# Shaping an antibody against a bacteriocin immunity protein

The surface this antibody covers is mostly helical, with lysines and serines lying beside a methionine, and a loop tyrosine nearby. It belongs to a bacteriocin immunity protein from Lactobacillaceae. The binder is an Fv, the paired variable domains of a heavy and a light chain.

Target sequence: MDHGHKDLSTISTLISELPKTKKFKEESDFKALYLYLKNELQGDYIPVIINNMAKKISSYLMTHNYSAPKELLDLQKELLKLNTKQNSLRHLPFLFNIY

Starting design: VH: QVQLVQSGAEVKKPGASVKVSCKASGYTFTDYVINWMRQAPGQGLEWMGWIIPQNGKAKYADKFQGRVTFTLDTSISTAYMELSRLRSDDTAVYYCARMDILDLYLDYWGQGTLVTVSS VL: DVVMTQSPLSLPVTLGQPASISCRSSQSLLDSNGKTILHWYLQKPGQSPQLLIYKVSNRASGVPDRFSGSGSGTDFTLKISRVEAEDVGVYYCMQAPGGTMTFGQGTKLEIK

Here is the predicted structure of the unmutated complex.
């Protein structure tokens, strides 16, 4: 529980850096990505939040030739790290259907 | 269970177009990417491109750029591949496959659609 | 563009013997997040391809533990510890980083 809140606090901080980027000011797809990520933070189930954010960022990168500000790449790195931790716990019976 | 069901075999003349459908079921269509591959008789797998149901964006392999178009009907969880100006060397089995968007592996494949181009 | 080169292209094997298939990429497949997007597929005769190994060494669901993958950078290997009749088919490696996908030429495994 407390670790989950710290994980979301870290993610929230990284998301808050996205509006400071030049890309945020110039590209409607990037603004739409930010709004999606911010809204996803309102969810209640942390593993789903992490997975949904990671998927959305991957979709954005695929459609923009993997060109993105450092702030987004840093966020992606953190989300992938947390998502790997969640996948490692998948082998436990009570967690096998989380994702 | 997860399933990708493709439209049936087609016989076409050179210069025509073909449209192959791929209906997905058993999962949230917008959570995965649809890839298209083909395989000429006796040959290896060739990637044609992908389309992202989440946003409708597509990428085409250079070889097919300008001749292939991917489309979607998300209301029926279906992807389409249309190949135009067909040539005899376009004779192949065409596959759709679902791609994990995080790790980019193709975990479920359609049964394949044979397209034969002959005069 | 990344070129994927498999060897051998034809692999006759005696039942019960090990098999090894090599896949080499023209550039490193290690991404900035420490992931290596290199996958293996098996296409049995008359069937669609099926995922066998993902991310170098992870077996897909239902894949027997006689299949293993290894490698890093540009050099990757698929091993079958003891070949069974149902392992006959064409094995493909595939890379996907950078938004394009590239298959190797395929390795046809046959029982001799």
């Amino acid at each position: 529980m407390d670790h989950g809140h710290k994980d979301l606090s870290t993610i929230s901080t990284l998301i808050s850096e996205l509006p400071k980027t030049k890309k945020f000011k110039e590209e409607s797809d990037f603004k739409a990505l930010y709004l999606y990520l911010k809204n996803e933070l309102q969810g209640d189930y942390i593993p789903v939040i992490i997975n949904n954010m990671a998927k959305k960022i991957s979709s954005y990168l695929m459609t923009h030739n993997y060109s993105a500000p450092k702030e987004l790449l840093d966020l992606q790195k953190e989300l992938l790290k947390l998502n790997t931790k969640q996948n490692s716990l998948r082998h436990l019976p009570f967690l096998f259907n989380i994702y | 269970q997860v399933q990708l069901v493709q439209s049936g075999a087609e016989v076409k003349k050179p210069g025509a177009s073909v449209k192959v459908s791929c209906k997905a079921s058993g999962y949230t269509f917008t959570d995965y990417v649809i890839n298209w591959m083909r395989q000429a008789p006796g040959q290896g797998l060739e990637w044609m491109g992908w389309i992202i149901p989440q946003n409708g964006k597509a990428k085409y392999a250079d070889k097919f750029q300008g001749r292939v178009t991917f489309t979607l009907d998300t209301s029926i969880s279906t992807a389409y591949m249309e190949l135009s100006r067909l040539r005899s060397d376009d004779t192949a089995v065409y596959y759709c496959a679902r791609m994990d968007i995080l790790d980019l592996y193709l975990d479920y494949w359609g049964q394949g659609t044979l397209v034969t181009v002959s005069s | 563009d990344v070129v994927m080169t498999q060897s051998p292209l034809s692999l006759p094997v005696t039942l019960g013997q090990p098999a090894s298939i090599s896949c080499r990429s023209s550039q490193s497949l290690l991404d900035s997040n420490g992931k290596t997007i290199l996958h293996w597929y098996l296409q049995k005769p008359g069937q669609s391809p099926q995922l066998l190994i993902y991310k170098v060494s992870n077996r897909a669901s239902g894949v027997p533990d006689r299949f293993s993958g290894s490698g890093s950078g540009t050099d990757f290997t698929l091993k079958i510890s003891r070949v069974e009749a149902e392992d006959v088919g064409v094995y493909y490696c595939m890379q996907a980083p950078g938004g394009t996908m590239t298959f190797g030429q395929g390795t046809k495994l046959e029982i001799k």

All structures and binding outcomes here are computational estimates, and none has been measured. Residues are numbered sequentially along each chain, not by an antibody numbering scheme.

At the start, heavy-chain Val33, Trp50, Ile52 and Met99 gather around target Met62. Heavy-chain Asp31 and Lys57 form salt bridges with target Lys55 and Asp29, respectively, while light-chain Asn33 rests against target Leu80. Each candidate is made from the best design so far and compared with it.

Candidate 1. Does heavy-chain Q54E gain or lose affinity relative to the starting design? Prediction: It gains a great deal. In the CDR-H2 loop, Gln54 hydrogen-bonds to target Ser59. Glutamate keeps that bond and adds a salt bridge to target Lys56, while the pose shifts and heavy-chain Trp50 leaves target Thr63. Placing a negative charge beside the lysine probably explains the gain. The change is carried forward.

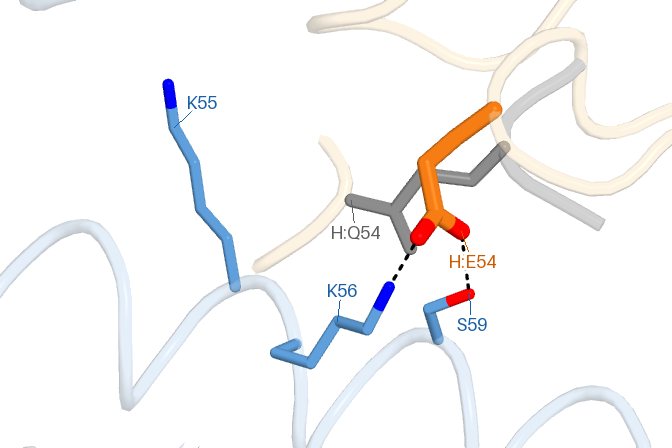
Heavy-chain Q54E beside target Lys55, Lys56 and Ser59, with the old side chain in gray, the new one in orange and target residues in blue. Only one of the repeated predictions is pictured each time, with dashes for its possible hydrogen bonds; some don't hold up in repeat predictions, and the text doesn't count them.

Candidate 2. Is binding stronger or weaker with heavy-chain I101L? Prediction: Neither; it is about equal. Ile101, in CDR-H3, lies against target Lys55, Ser59 and Met62 and makes a backbone hydrogen bond to Ser58. Leucine keeps all but the Met62 contact, and heavy-chain Trp50 regains target Thr63. These similarly sized hydrophobic residues seem to do much the same job. Isoleucine stays.

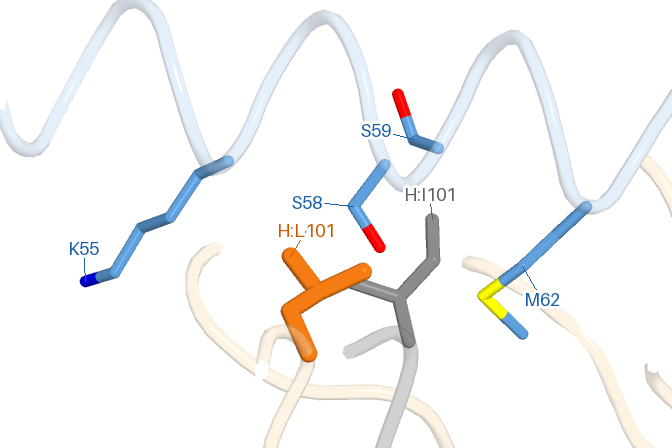
Heavy-chain I101L with target Lys55, Ser58, Ser59 and Met62.

Candidate 3. What do heavy-chain I101D and light-chain G98L together mean for target engagement? Prediction: Probably much weaker engagement. Beforehand, Ile101 sits against the target helix and Gly98, in CDR-L3, only grazes target Tyr66. The candidate cannot be placed reliably, so its contacts are unknown. Burying a charge or crowding the light-chain loop could each be costly, but the effects cannot be separated. Neither change is kept.

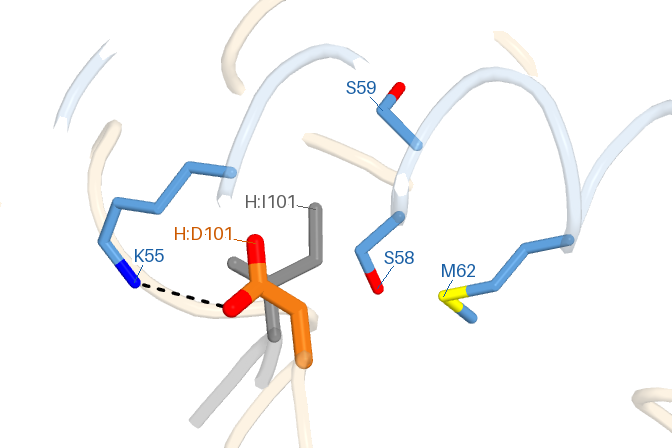
Heavy-chain I101D with target Lys55, Ser58, Ser59 and Met62.

Candidate 4. After heavy-chain V33Y, how does the binder compare with the best design so far? Prediction: It binds far worse. Val33, in CDR-H1, touches target Met62, whereas the tyrosine version has no dependable bound arrangement. A large ring may simply not fit among the side chains surrounding the methionine. Valine stays.

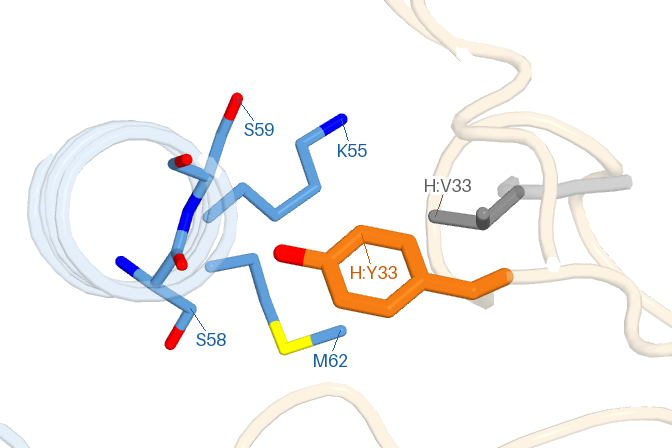
Heavy-chain V33Y near target Lys55, Ser58, Ser59 and Met62.

Candidate 5. Is affinity gained or lost when heavy-chain V33F is paired with heavy-chain W50V? Prediction: It is lost. Both original residues contact target Met62, as do both replacements, and Phe33 also reaches target Ser58 and Ser59. The pose shifts, bringing new contacts that include a hydrogen bond from heavy-chain Lys59 to target Asn65. However, heavy-chain Asn55 loses its bond to target Ser59, and heavy-chain Ile101 parts from Ser59 and Met62. The new contacts apparently fail to repay those losses, and both changes are dropped.

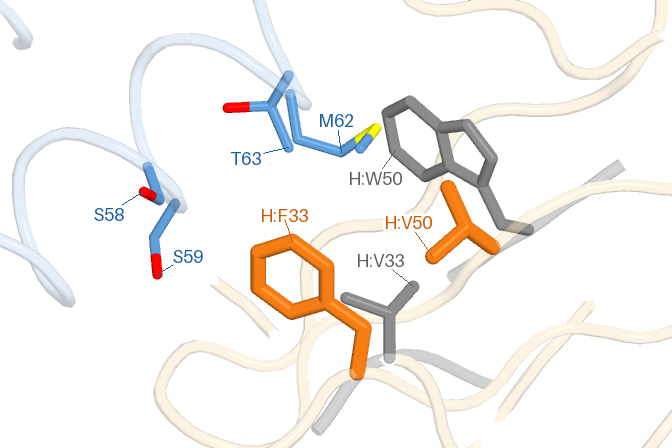
Heavy-chain V33F and W50V with target Ser58, Ser59, Met62 and Thr63.

Candidate 6. Which word fits binding with heavy-chain E54Q and light-chain G98Y, stronger or weaker? Prediction: Weaker, by a wide margin. In a shifted pose, Gln54 keeps the hydrogen bond to target Ser59 but gives up the salt bridge to Lys56. Tyr98, like the glycine before it, only brushes target Tyr66. Because this reverses candidate 1, the missing charge is a likely cause, though the tyrosine may contribute. Glu54 and Gly98 remain.

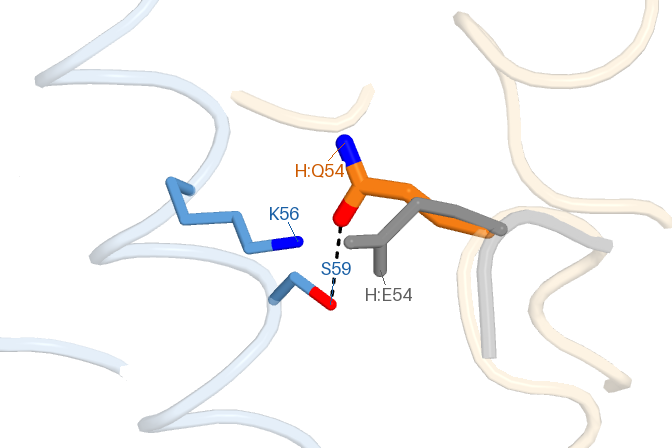
Heavy-chain E54Q beside target Lys56 and Ser59.

Candidate 7. How should light-chain A96S affect engagement? Prediction: Probably no real difference. Neither alanine nor serine at this CDR-L3 position holds a lasting contact with the target. The pose moves, but the added hydroxyl appears to find no partner across the interface. Alanine is retained.

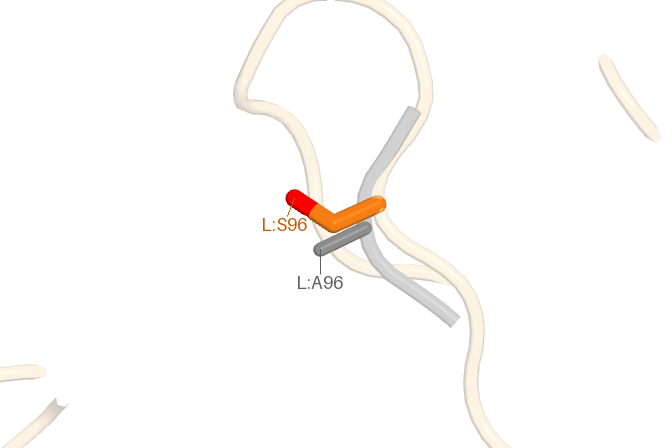
Light-chain A96S, with no target residue near enough to draw.

Candidate 8. With light-chain P97V and G99A, how does binding compare with the best design so far? Prediction: It is better. Both positions lie in CDR-L3, and the pose shifts. Residue 97 makes no consistent target contact before or after. Gly99 only skims target Tyr66, but Ala99 settles against both Met62 and Tyr66. A methyl group suits those nonpolar surfaces, although replacing proline could also help by reshaping the loop, so neither change gets sole credit. Both are carried forward.

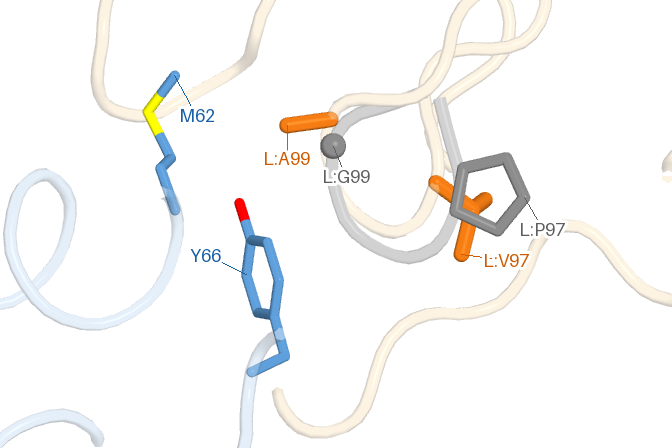
Light-chain P97V and G99A with target Met62 and Tyr66.

Candidate 9. On this updated design, does heavy-chain I101L raise or lower affinity? Prediction: Neither gain nor loss. Leucine again gives up target Met62 while preserving the contacts with Lys55 and Ser59 and the backbone bond to Ser58. Reaching the methionine from this position therefore looks dispensable. Isoleucine stays.

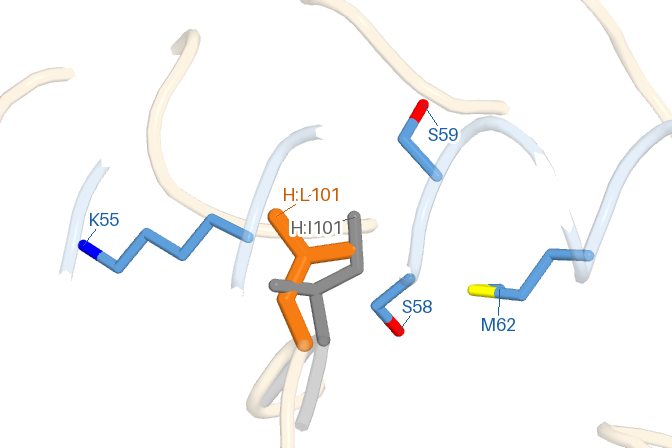
Heavy-chain I101L alongside target Lys55, Ser58, Ser59 and Met62.

Candidate 10. Does combining heavy-chain I101L with light-chain D31Q make binding stronger or weaker? Prediction: Weaker. The pose shifts, and Leu101 holds target Lys55 and the backbone bond to Ser58 but lacks isoleucine's contacts with Ser59 and Met62. Light-chain Asn33 also loses a hydrogen bond to target Gln76. Position 31, in CDR-L1, has no persistent target contact as either residue. Since I101L alone is neutral, D31Q or the combination is implicated, perhaps through loop positioning. Neither change is kept.

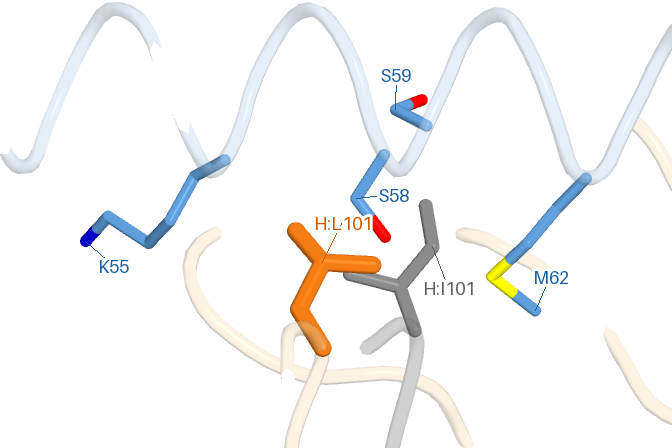
Heavy-chain I101L shown with target Lys55, Ser58, Ser59 and Met62.

Candidate 11. What is the consequence of light-chain S61F and A99L for engagement? Prediction: Probably far weaker engagement. Ser61, in CDR-L2, lightly touches target Phe94, whereas phenylalanine finds no stable contact. Leu99 keeps alanine's contacts with target Met62 and Tyr66 and adds Asn65, in an altered pose. The larger side chain might push the partners out of alignment, but the contacts do not explain the loss or show which change causes it. Both are discarded.

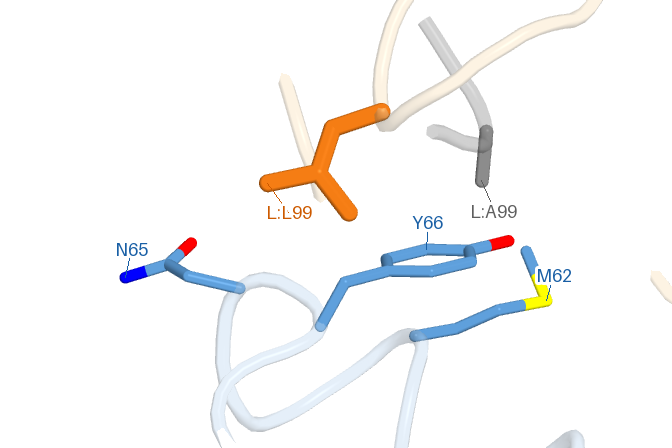
Light-chain A99L with target Met62, Asn65 and Tyr66.

Candidate 12. Following heavy-chain E54D, how does the binder measure up to the best design so far? Prediction: It binds comparably. Glu54 lies along target Lys56, forms a salt bridge with it and hydrogen-bonds to Ser59. The shorter aspartate keeps only the salt bridge. Glutamine, which offers only the hydrogen bond, fares much worse, so charge appears to be what matters here. Glutamate stays.

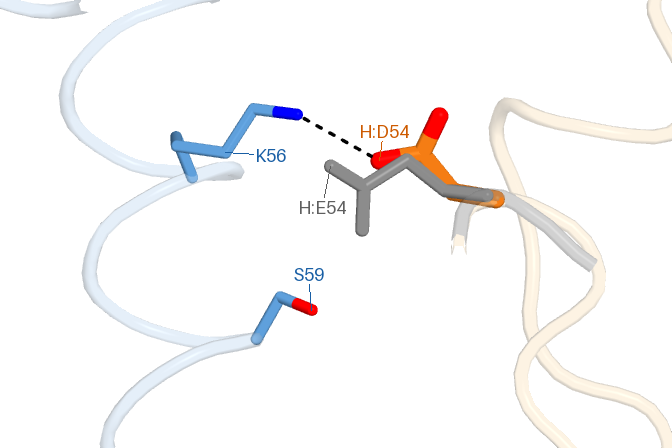
Heavy-chain E54D beside target Lys56 and Ser59.

Candidate 13. Would heavy-chain I101H lose or gain affinity? Prediction: It loses affinity. Histidine retains target Lys55 and the backbone bond to Ser58, trades packing against Ser59 for a hydrogen bond, and no longer reaches Met62. Meanwhile, heavy-chain Asn55 loses its own bond to Ser59. Leucine gives up Met62 without penalty, so the likelier problem is a polar ring that fits poorly or displaces an existing bond. The change is dropped.

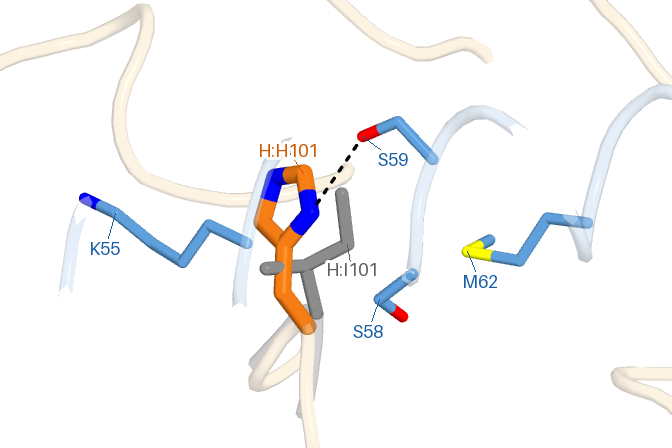
Heavy-chain I101H with target Lys55, Ser58, Ser59 and Met62.

Candidate 14. Stronger or weaker: which describes binding with heavy-chain Y32R and light-chain S61M? Prediction: Weaker. Neither tyrosine nor arginine at this CDR-H1 position engages the target consistently, and Met61 forms nothing lasting in place of serine's faint touch on target Phe94. Light-chain Ser32 does gain a backbone hydrogen bond to target Lys77. These contacts leave the decline unexplained, and neither change is kept.

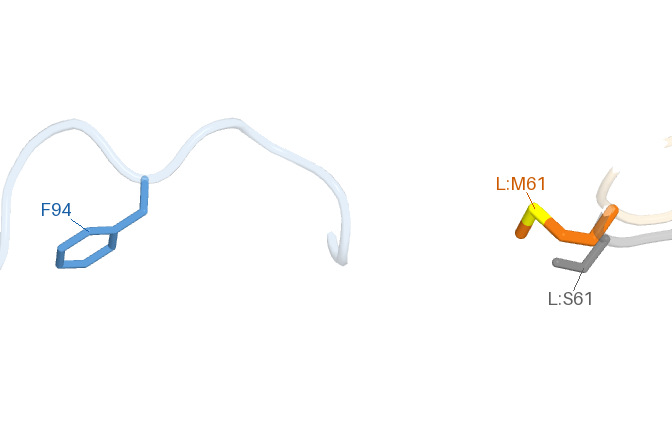
Light-chain S61M near target Phe94.

Candidate 15. What does light-chain N33E do to target engagement? Prediction: Probably little or nothing. Asn33, in CDR-L1, hydrogen-bonds to target Gln76 and touches Leu80. Glutamate preserves both interactions in a shifted pose and also presses against target Leu61 and Gln76. It forms no salt bridge, so the cost of partly burying its charge may offset the extra packing. Asparagine stays.

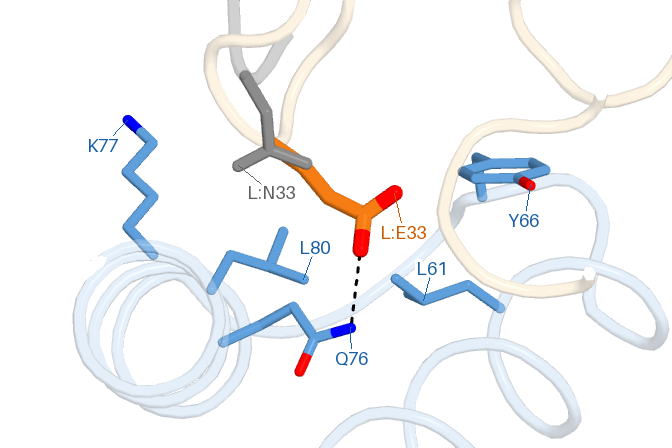
Light-chain N33E with target Leu61, Tyr66, Gln76, Lys77 and Leu80.

The best design overall is candidate 8, carrying heavy-chain Q54E with light-chain P97V and G99A. It is predicted to bind far better than the start, with moderate confidence in the modelled interface.

Final design: VH: QVQLVQSGAEVKKPGASVKVSCKASGYTFTDYVINWMRQAPGQGLEWMGWIIPENGKAKYADKFQGRVTFTLDTSISTAYMELSRLRSDDTAVYYCARMDILDLYLDYWGQGTLVTVSS VL: DVVMTQSPLSLPVTLGQPASISCRSSQSLLDSNGKTILHWYLQKPGQSPQLLIYKVSNRASGVPDRFSGSGSGTDFTLKISRVEAEDVGVYYCMQAVGATMTFGQGTKLEIK

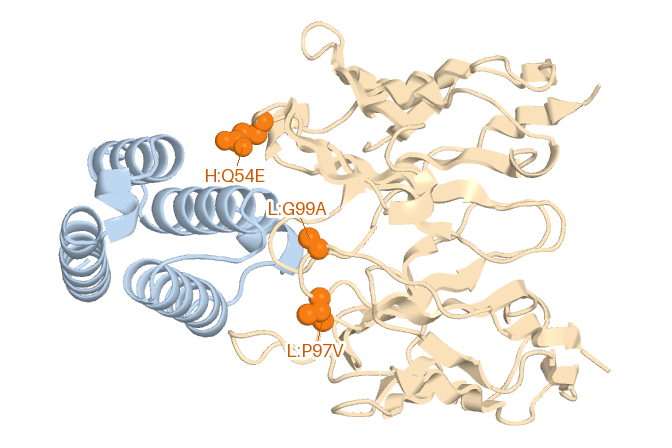
The whole final complex, with the target in pale blue, the binder in pale orange and side chains that differ from the start as orange spheres.

For this target, the predictions favor a close hydrophobic fit around Met62, bordered by complementary charges. Heavy-chain Val33, Trp50, Ile52 and Ile101 surround the methionine, and light-chain Ala99, introduced together with Val97, links it to target Tyr66. Heavy-chain position 101 does equally well with isoleucine or leucine. The clearest preference is for glutamate or aspartate at heavy-chain position 54, facing target Lys56. The modelled interface also retains salt bridges from heavy-chain Asp31 and Lys57, and hydrogen bonds from heavy-chain Asn55 and light-chain Asn33.

The predictions disfavor glutamine at heavy-chain position 54, tyrosine at 33 and histidine at 101. Evidence against aspartate at heavy-chain 101, phenylalanine at heavy-chain 33 and bulky residues at light-chain 61, 98 and 99 is less direct, because each comes with another change. They also suggest care with light-chain Asp31, despite its lack of a regular target contact. Overall, they favor matching the target's charge and keeping side chains compact at heavy-chain 33 and light-chain 99 over adding bulk to reach more surface.